# Editing a nanobody against a HEPN domain protein

A glycine sits where a helix of this target gives way to a loop. With no side chain in the way, its backbone is open to a binding partner. The target is a HEPN domain-containing protein from Planctomycetia, possibly one domain of a longer chain.

Target sequence: MPKSLLDRNQPDSIREFREAAKQRAADAHALHQANRRTAAIYFWGYAAEMTLKAGYFALIGFTESQRITVADLHAARLSAPRLGVAPFANLHDIRGWAELLIATRASLPGFAYPIPNFANQIALAGRQIYSLWRESLRYHKNVAYEYEMVRVRSAAHWLLANIRHL

Starting nanobody: EVQLVESGGGVVQPGGSLRLSCVASRIIYRLNRVAWYRQTPGNQRDWLATIDGAGKTKYADSVKGRFTVSRDNAKNTVYLQMNSLRPEDTALYYCRDFAHLYWGQGTLVTVSS

Co-folded model of the target and the binder:
């Protein structure tokens, strides 16, 4: 018997986050084409979250296949105040992950971004998504306006297009 | 809580060599991106070299060609090989893992003629 979907899942890692982020973005594009705006926002938010997490763990030196545990996620969250980053609301705090990534890179000598204002663009993308997205969105009935979906799409698309530079 | 522990410091003459070691205080903690710094009294810590989990390195210009950072993942240890030592290399040397933002006690290197 082939393994079930859950049994086929791999542990979280940079590689898994990047691949899953691409799949969730493709899902969001299909939902956008079907005019399912709130659902599209929901999947773009997860694509952005995984993209930022992958960037952070690459920056702190994990290998691409190295397992990322819940303990690793909490250690990252706990490091944020030491870098002047406001506390995370929870482990899905996209603003927090964006700010932590930026602050951590600023603390690493020789790791300046090659593109002007790149850090500001990461922070803007994080804020634009987290103004509209929470992991709890799945529980709410309201349908997003077109301009809200476009805002989230643009920010998530920018993060994914730059996934290797984060 | 995890701490990094530096060792291998000592007294050497100019032109000499030393190898410093950096380990985690807990054997279950895998080292990730590790950087070496040094500090003289009254000054900020100066970054020297960095190595990631895959072994990719970067160096400050002041030590390039003289210092080599390396790692042995089987031993979960990062090393700093310091060659052609000069009196100005006298300092307290620290390692730091970027998943763990603490400074350890350091290991003292003294280069005197």
């Amino acid at each position: 018997m082939p393994k079930s979907l859950l049994d086929r899942n791999q542990p979280d890692s940079i590689r898994e986050f990047r691949e899953a982020a691409k799949q969730r973005a493709a899902d969001a594009h299909a939902l956008h084409q079907a005019n399912r705006r709130t659902a599209a926002i929901y999947f773009w938010g997860y694509a952005a979250e995984m993209t930022l997490k992958a960037g952070y763990f690459a920056l702190i030196g994990f290998t691409e296949s190295q397992r990322i545990t819940v303990a690793d996620l909490h250690a990252a969250r706990l490091s944020a105040p030491r870098l002047g980053v406001a506390p995370f609301a929870n482990l899905h705090d996209i603003r927090g992950w964006a700010e932590l990534l930026i602050a951590t890179r600023a603390s690493l000598p020789g790791f300046a971004y090659p593109i002007p204002n790149f850090a500001n663009q990461i922070a803007l993308a994080g804020r634009q998504i987290y103004s509209l997205w929470r992991e709890s969105l799945r529980y709410h009935k309201n349908v997003a306006y077109e301009y809200e979906m476009v805002r989230v799409r643009s920010a998530a698309h920018w993060l994914l297009a730059n996934i290797r530079h984060l | 809580e995890v701490q990094l522990v530096e060792s291998g410091g000592g007294v050497v003459q100019p032109g000499g060599s030393l190898r410093l070691s950096c380990v985690a205080s807990r054997i279950i903690y895998r080292l990730n991106r590790v950087a070496w710094y040094r500090q003289t009294p009254g000054n900020q810590r100066d970054w020297l070299a960095t190595i990631d989990g895959a072994g990719k390195t970067k160096y400050a210009d002041s030590v390039k060609g003289r210092f080599t950072v390396s790692r042995d993942n089987a031993k979960n240890t990062v090393y700093l090989q310091m060659n052609s030592l000069r009196p100005e290399d006298t300092a307290l040397y620290y390692c730091r893992d970027f998943a763990h933002l603490y400074w350890g006690q350091g290991t003292l290197v003294t280069v005197s003629s």

Every structure and outcome here is computed, and nothing has been measured. Residues are numbered sequentially along each chain, without an antibody numbering scheme.

The glycine is the target's Gly61. The binder's CDR1 and CDR2 loops gather around it, while CDR3 reaches the target's Ile60, Leu108, Arg82 and Leu83. Each mutant is made from, and compared with, the best design so far, called the template.

## p.Gly53Glu + p.Tyr102Trp

Does this pair reduce the binder's predicted affinity? Yes, sharply. In the template, CDR2's Gly53 hydrogen-bonds backbone to backbone with the target's Gly61, and CDR3's Tyr102 rests on the target's Arg82. The mutant has no reliable pose, so the cost could come from the new charge, the larger ring or both.

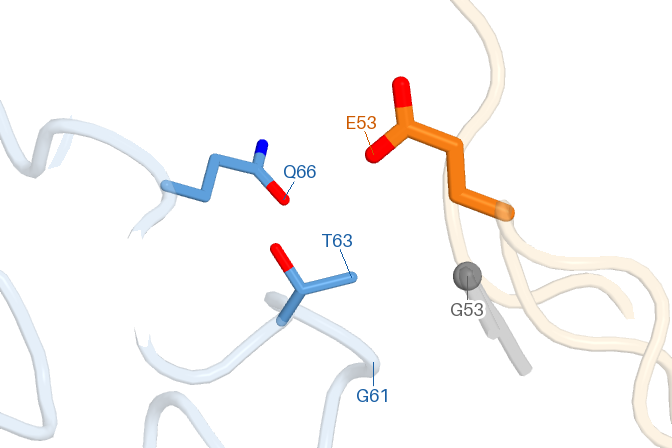
p.Gly53Glu near the target's Gly61, Thr63 and Gln66, with the old side chain gray, the new one orange and target residues blue. Each close-up shows one of several predicted models, with close polar atoms joined by dashes; only those that persist from model to model count as bonds in the text.

## p.Arg33Gln + p.Gly53Leu

How would the binder fare with these edits? Likely far worse than the template. CDR1's Arg33 hydrogen-bonds to the target's backbone from Ala58 to Ile60 and lies against its Leu108 and Phe111. Glutamine is shorter and uncharged, while leucine adds bulk beside the target's loop. Either could explain why no convincing complex emerges.

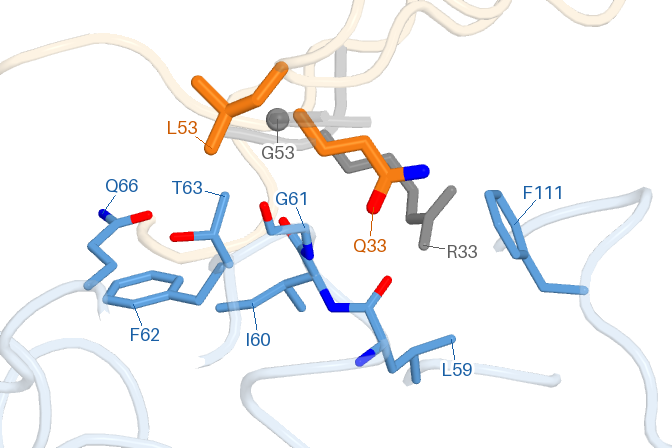
p.Arg33Gln + p.Gly53Leu beside the target's Leu59 to Thr63, Gln66 and Phe111.

## p.Asn32Tyr + p.Gly53Ser + p.Leu101Thr

Is this trio favourable or unfavourable for binding? Strongly unfavourable, by prediction. The template's Asn32, in CDR1, touches the target's Phe62 and hydrogen-bonds to its Gln66, while CDR3's Leu101 covers the target's Arg82 and Leu83. The mutant's placement is too uncertain to show which edit matters.

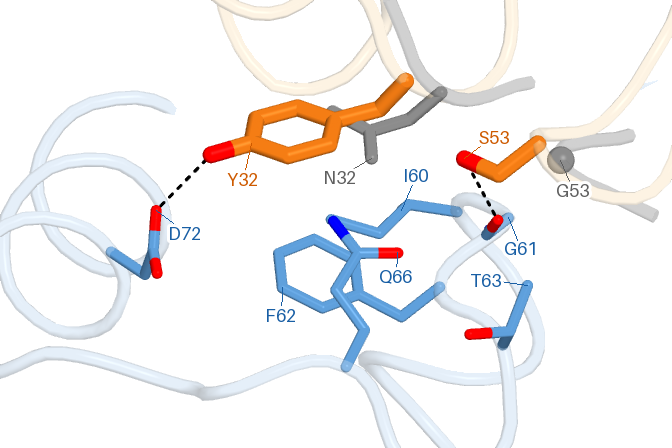
p.Asn32Tyr + p.Gly53Ser near the target's Ile60 to Thr63, Gln66 and Asp72.

## p.Arg33Trp + p.Phe98Arg

Do these edits lower the expected affinity? Yes, greatly. Tryptophan cannot reproduce the hydrogen bonding of the binder's Arg33. Meanwhile, arginine puts a charge where CDR3's Phe98 meets the target's greasy Ile60 and Leu108. Both look like mismatches, though there is no dependable pose to check.

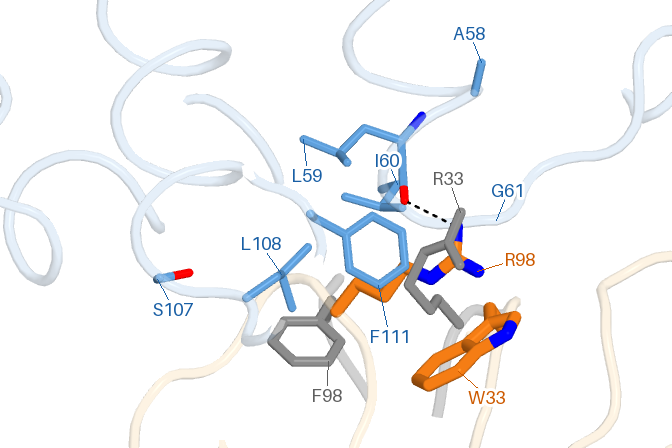
p.Arg33Trp + p.Phe98Arg with the target's Ala58 to Gly61, Leu108 and Phe111.

## p.Asn32Arg + p.Leu101Phe

How would a binder carrying this pair compare with the template? Likely much worse. A long, charged residue replaces the binder's asparagine beside the target's Gln66, and a rigid ring replaces its leucine beside the target's Leu83. The complex cannot be modelled with confidence, leaving the cause open.

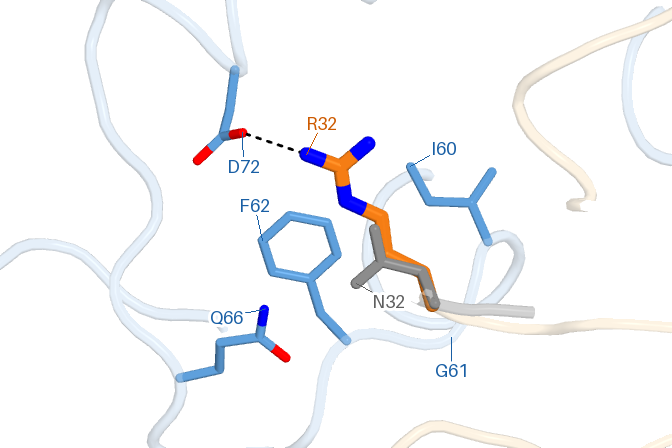
p.Asn32Arg near the target's Phe62, Gln66 and Asp72.

## p.Lys58Arg + p.Phe98Leu + p.Leu101Phe

Is this combination favourable or unfavourable? Unfavourable for predicted binding. In CDR2, Arg58 keeps the lysine's hydrogen bond to the target's Gly110 backbone and its contact with Phe111. The binder's Leu98 still meets the target's Ile60 and Leu108, and its Phe101 adds the target's Ser79.

However, the binder's Arg33 loses the target's Leu108. That hints at looser packing, but the contacts explain little of the decline.

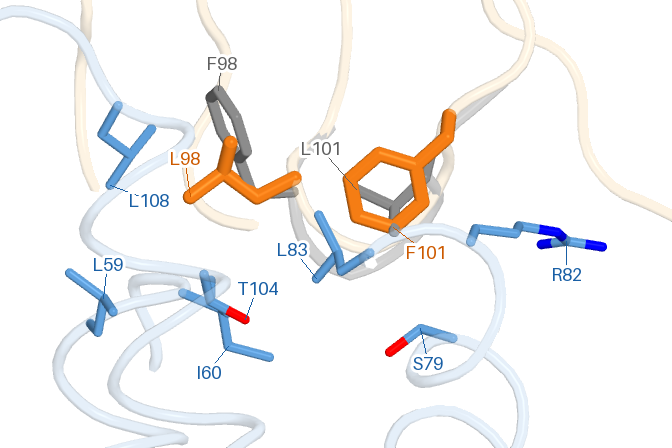
p.Phe98Leu + p.Leu101Phe among the target's Ile60, Ser79, Arg82, Leu83 and Leu108.

## p.Asn32Tyr + p.Gly53Ser

Does this pair weaken predicted binding? No, it strengthens it. The binder's Tyr32 gives up asparagine's hydrogen bond but spreads over the target's Gly61, Phe62 and Gln66. The binder's Ser53 keeps the backbone pairing and adds hydrogen bonds to the target's Gly61 backbone and Gln66. A small hydroxyl seems well suited to this polar edge.

The binder's Asp52 also settles against the target's Gly61, and its His100 gains a backbone hydrogen bond with the target's Arg82. Both edits enter the template. The earlier trio differs only by p.Leu101Thr, which pins its large predicted loss on that edit, perhaps through reduced hydrophobic cover.

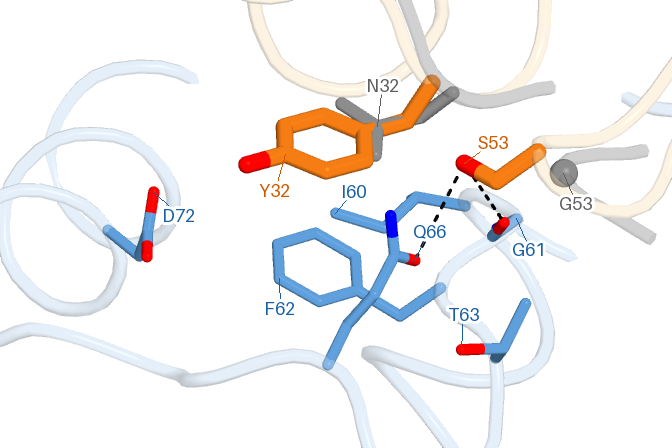
p.Asn32Tyr + p.Gly53Ser beside the target's Gly61, Phe62, Gln66 and Asp72.

## p.Lys58Leu + p.Ala99Gln

How would the binder do with these changes? Likely far worse than the template. Leucine cannot donate the side-chain hydrogen bond that the binder's Lys58 gives the target's Gly110 backbone. Glutamine enlarges CDR3's Ala99, which only grazes the target's Tyr56, Ile60, Ala75 and Ser79. No trustworthy pose is available to separate the effects.

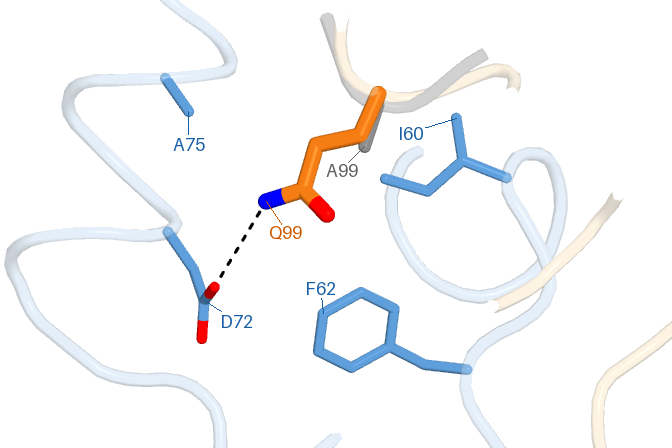
p.Ala99Gln near the target's Ile60, Phe62, Asp72 and Ala75.

## p.Ser53Gly + p.Ala99Lys

Are these edits favourable or unfavourable? Unfavourable, in the prediction. The binder's Gly53 retains only the backbone pairing with the target's Gly61, although its Tyr32 picks up a hydrogen bond to the target's Gln66. The binder's Lys99 leans on the target's Ile60 without forming a salt bridge. Losing the hydroxyl and placing a charge by a hydrophobic residue may both cost something.

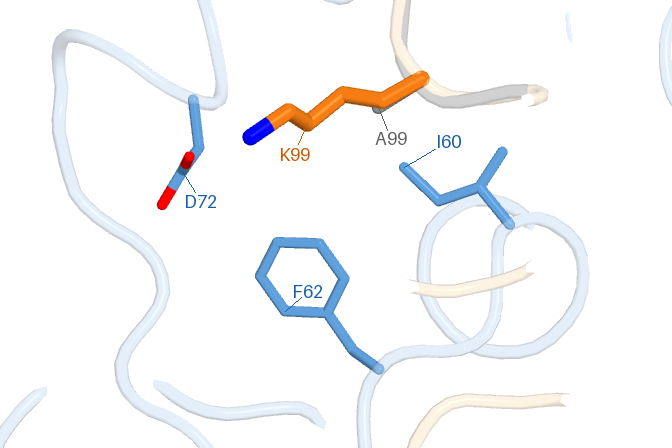
p.Ala99Lys with the target's Ile60, Phe62 and Asp72.

## p.Tyr32Leu + p.Phe98Leu + p.Leu101Ile

Does this set reduce the modelled affinity? Yes, by a wide margin. The binder's Leu32 trades the target's Gly61 and Gln66 for Ile60, its Leu98 lets go of Ile60, and its Ile101 finds no steady partner. The binder's Arg33 also loses packing against the target's Ile60 and Leu108. Despite some gains elsewhere, shrinking both aromatic residues appears to loosen the centre.

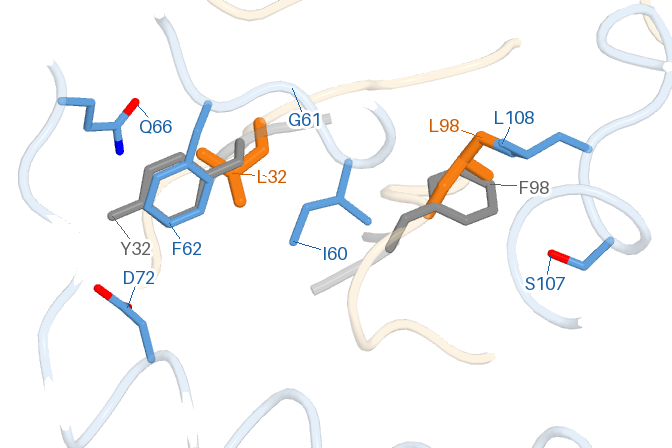
p.Tyr32Leu + p.Phe98Leu around the target's Ile60 to Phe62, Gln66 and Leu108.

## p.Asp52Leu + p.Ser53Ala

Where would this pair leave the binder? Likely far behind the template. Both CDR2 residues sit against the target's Gly61, and the edits make both nonpolar. That may suit an exposed backbone poorly, but the modelling settles on no pose to confirm it.

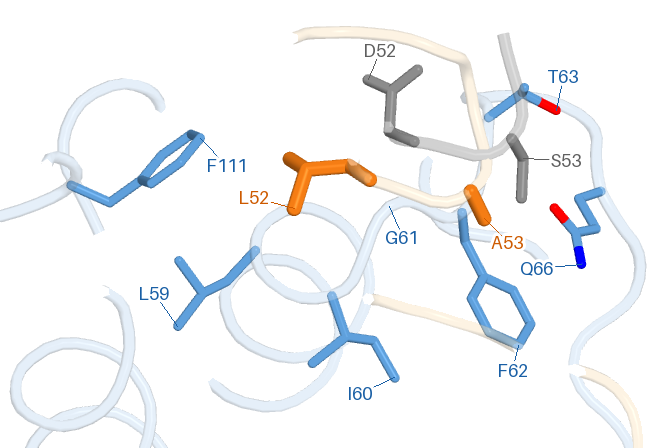
p.Asp52Leu + p.Ser53Ala beside the target's Gly61, Thr63 and Gln66.

## p.Asp52Arg + p.Ala54Pro + p.Leu101Ile

Is this trio favourable or unfavourable? Neither, as predicted binding is about level. The binder's Arg52 still touches the target's Gly61, and its Pro54 sits closer against the target's Thr63. Its Ile101 keeps the target's Leu83 but loses Arg82.

The pose shifts. The binder's Tyr32 and Tyr37 gain hydrogen bonds to the target's Asp72 and Pro109 backbone respectively, while its Arg33 leaves the target's Leu108 and Phe111. Gains and losses seem to cancel, and the template stays.

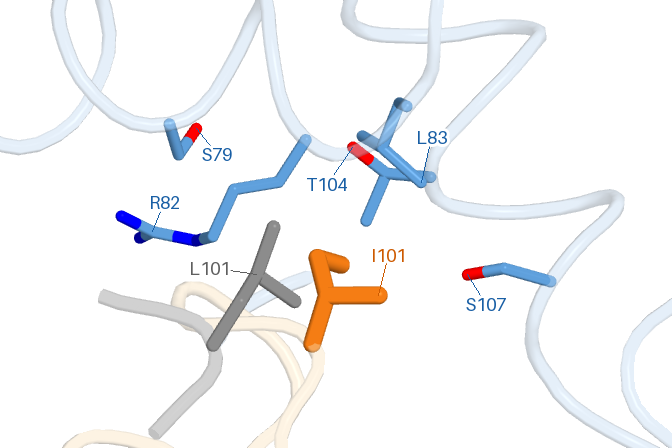
p.Leu101Ile near the target's Ser79, Arg82 and Leu83.

## p.Tyr32Asn + p.Ala99Trp + p.Tyr102Gln

Do these edits cost the binder predicted affinity? Yes, a great deal. The binder's Trp99 hydrogen-bonds to the target's Tyr56 and packs widely, from Phe57 to Ala75. Yet the binder's Asn32 holds only the target's Phe62, and its Gln102 and His100 lose the target's Arg82. The tryptophan's effect is unclear, since its new contacts come alongside the loss of both tyrosines.

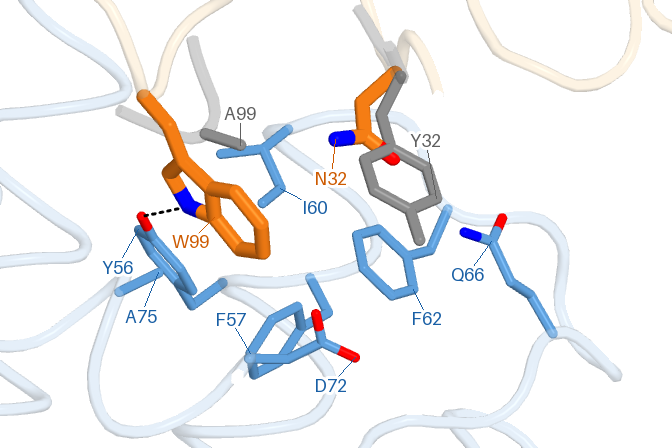
p.Tyr32Asn + p.Ala99Trp among the target's Tyr56, Ile60, Phe62, Gln66 and Asp72.

## p.Ser53Gly + p.Ala99Ile + p.Leu101Lys

How would this mutant fare against the template? Likely worse. The binder's Ile99 meets the target's Phe62, and its Lys101 hydrogen-bonds to the target's Tyr56 and Ser79 while leaving Arg82. The binder's Gly53 now only brushes the target's Gly61. The lost CDR2 hydrogen bonds may outweigh the new contacts, though no edit is isolated.

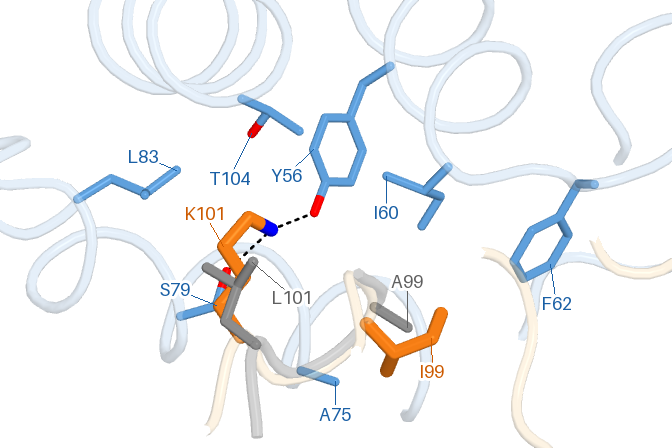
p.Ala99Ile + p.Leu101Lys near the target's Tyr56, Phe62, Ser79 and Leu83.

## p.Leu31Met + p.Lys56Arg + p.Ala99Ile

Is this set favourable or unfavourable? Favourable for predicted binding. The binder's Ile99 fills space against the target's Ile60, Asp72 and Ala75, where alanine made at most glancing contact. Its Tyr32 gains a hydrogen bond to the target's Asp72, though hydrogen bonds to the target's Ala58 and from Tyr102 to the target's Arg82 disappear.

Neither leucine nor methionine at CDR1 position 31 steadily touches the target, and CDR2's Arg56 only skims the target's Phe62. Isoleucine is therefore a plausible but unproven source of the gain. All three edits join the template.

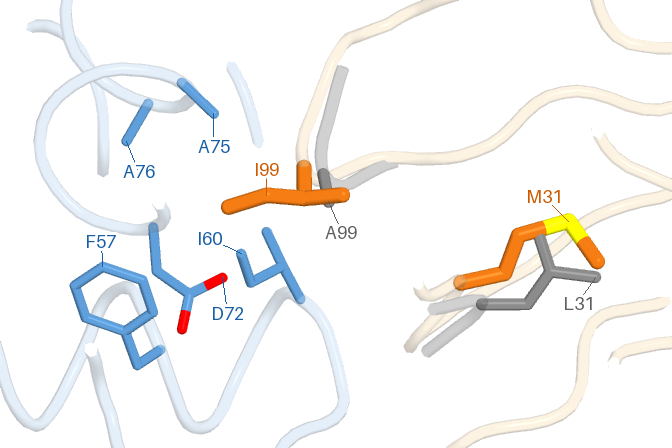
p.Leu31Met + p.Ala99Ile, with the target's Ile60, Asp72 and Ala75.

## p.Thr50Phe + p.Arg56Phe + p.Phe98Ile

Does this combination reduce the expected affinity? Yes, steeply. The template's Thr50, in CDR2, already touches the target's Phe111, so a ring may crowd it. Binder position 56 loses its charge, and position 98 loses its ring against the target's Ile60 and Leu108. Without a credible pose, these explanations remain guesses.

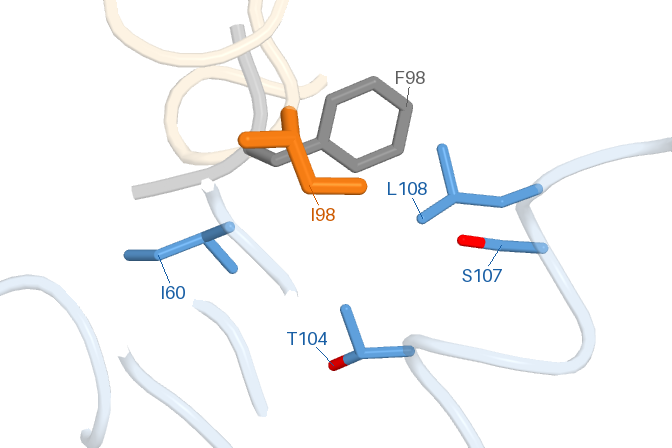
p.Phe98Ile near the target's Ile60, Ser107 and Leu108.

## What the predictions favour

The best design carries p.Leu31Met + p.Asn32Tyr + p.Gly53Ser + p.Lys56Arg + p.Ala99Ile. It is predicted to bind far better than the starting nanobody, with a confidently modelled interface.

Final sequence: EVQLVESGGGVVQPGGSLRLSCVASRIIYRMYRVAWYRQTPGNQRDWLATIDSAGRTKYADSVKGRFTVSRDNAKNTVYLQMNSLRPEDTALYYCRDFIHLYWGQGTLVTVSS

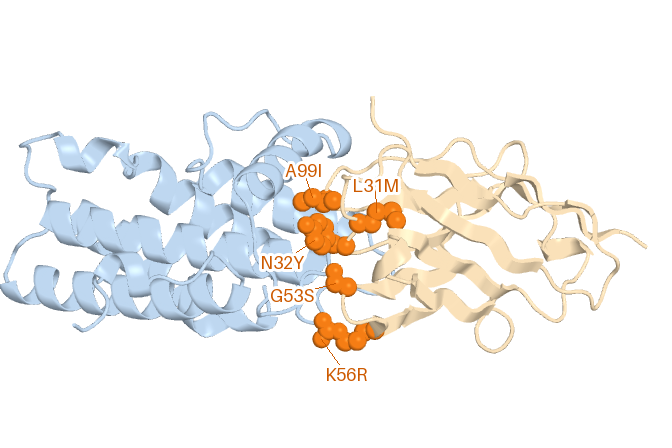
The final complex, with the target pale blue, the binder pale orange and side chains that differ from the start as orange spheres.

Around the target's Gly61, the predictions favour hydrogen bonding backed by packing. The binder's Arg33 reaches the target's backbone, its small Ser53 engages Gly61 and Gln66, and its Tyr32 covers Phe62 while bonding to Asp72. At the target's Pro109 to Phe111 loop, they favour keeping the binder's framework Trp47, compact Thr50 and hydrogen-bond donor Lys58.

In CDR3, they favour hydrophobic and aromatic side chains: Phe98 on the target's Ile60 and Leu108, Ile99 by its Ala75, Leu101 on its Leu83 and Tyr102 on its Arg82.

The clearest thing to avoid is threonine at binder position 101. Mutants that replace the binder's Arg33 or Phe98, remove its Tyr32 or Ser53, or put glutamate or leucine at 53 also fall behind in the predictions, though always in company with other edits.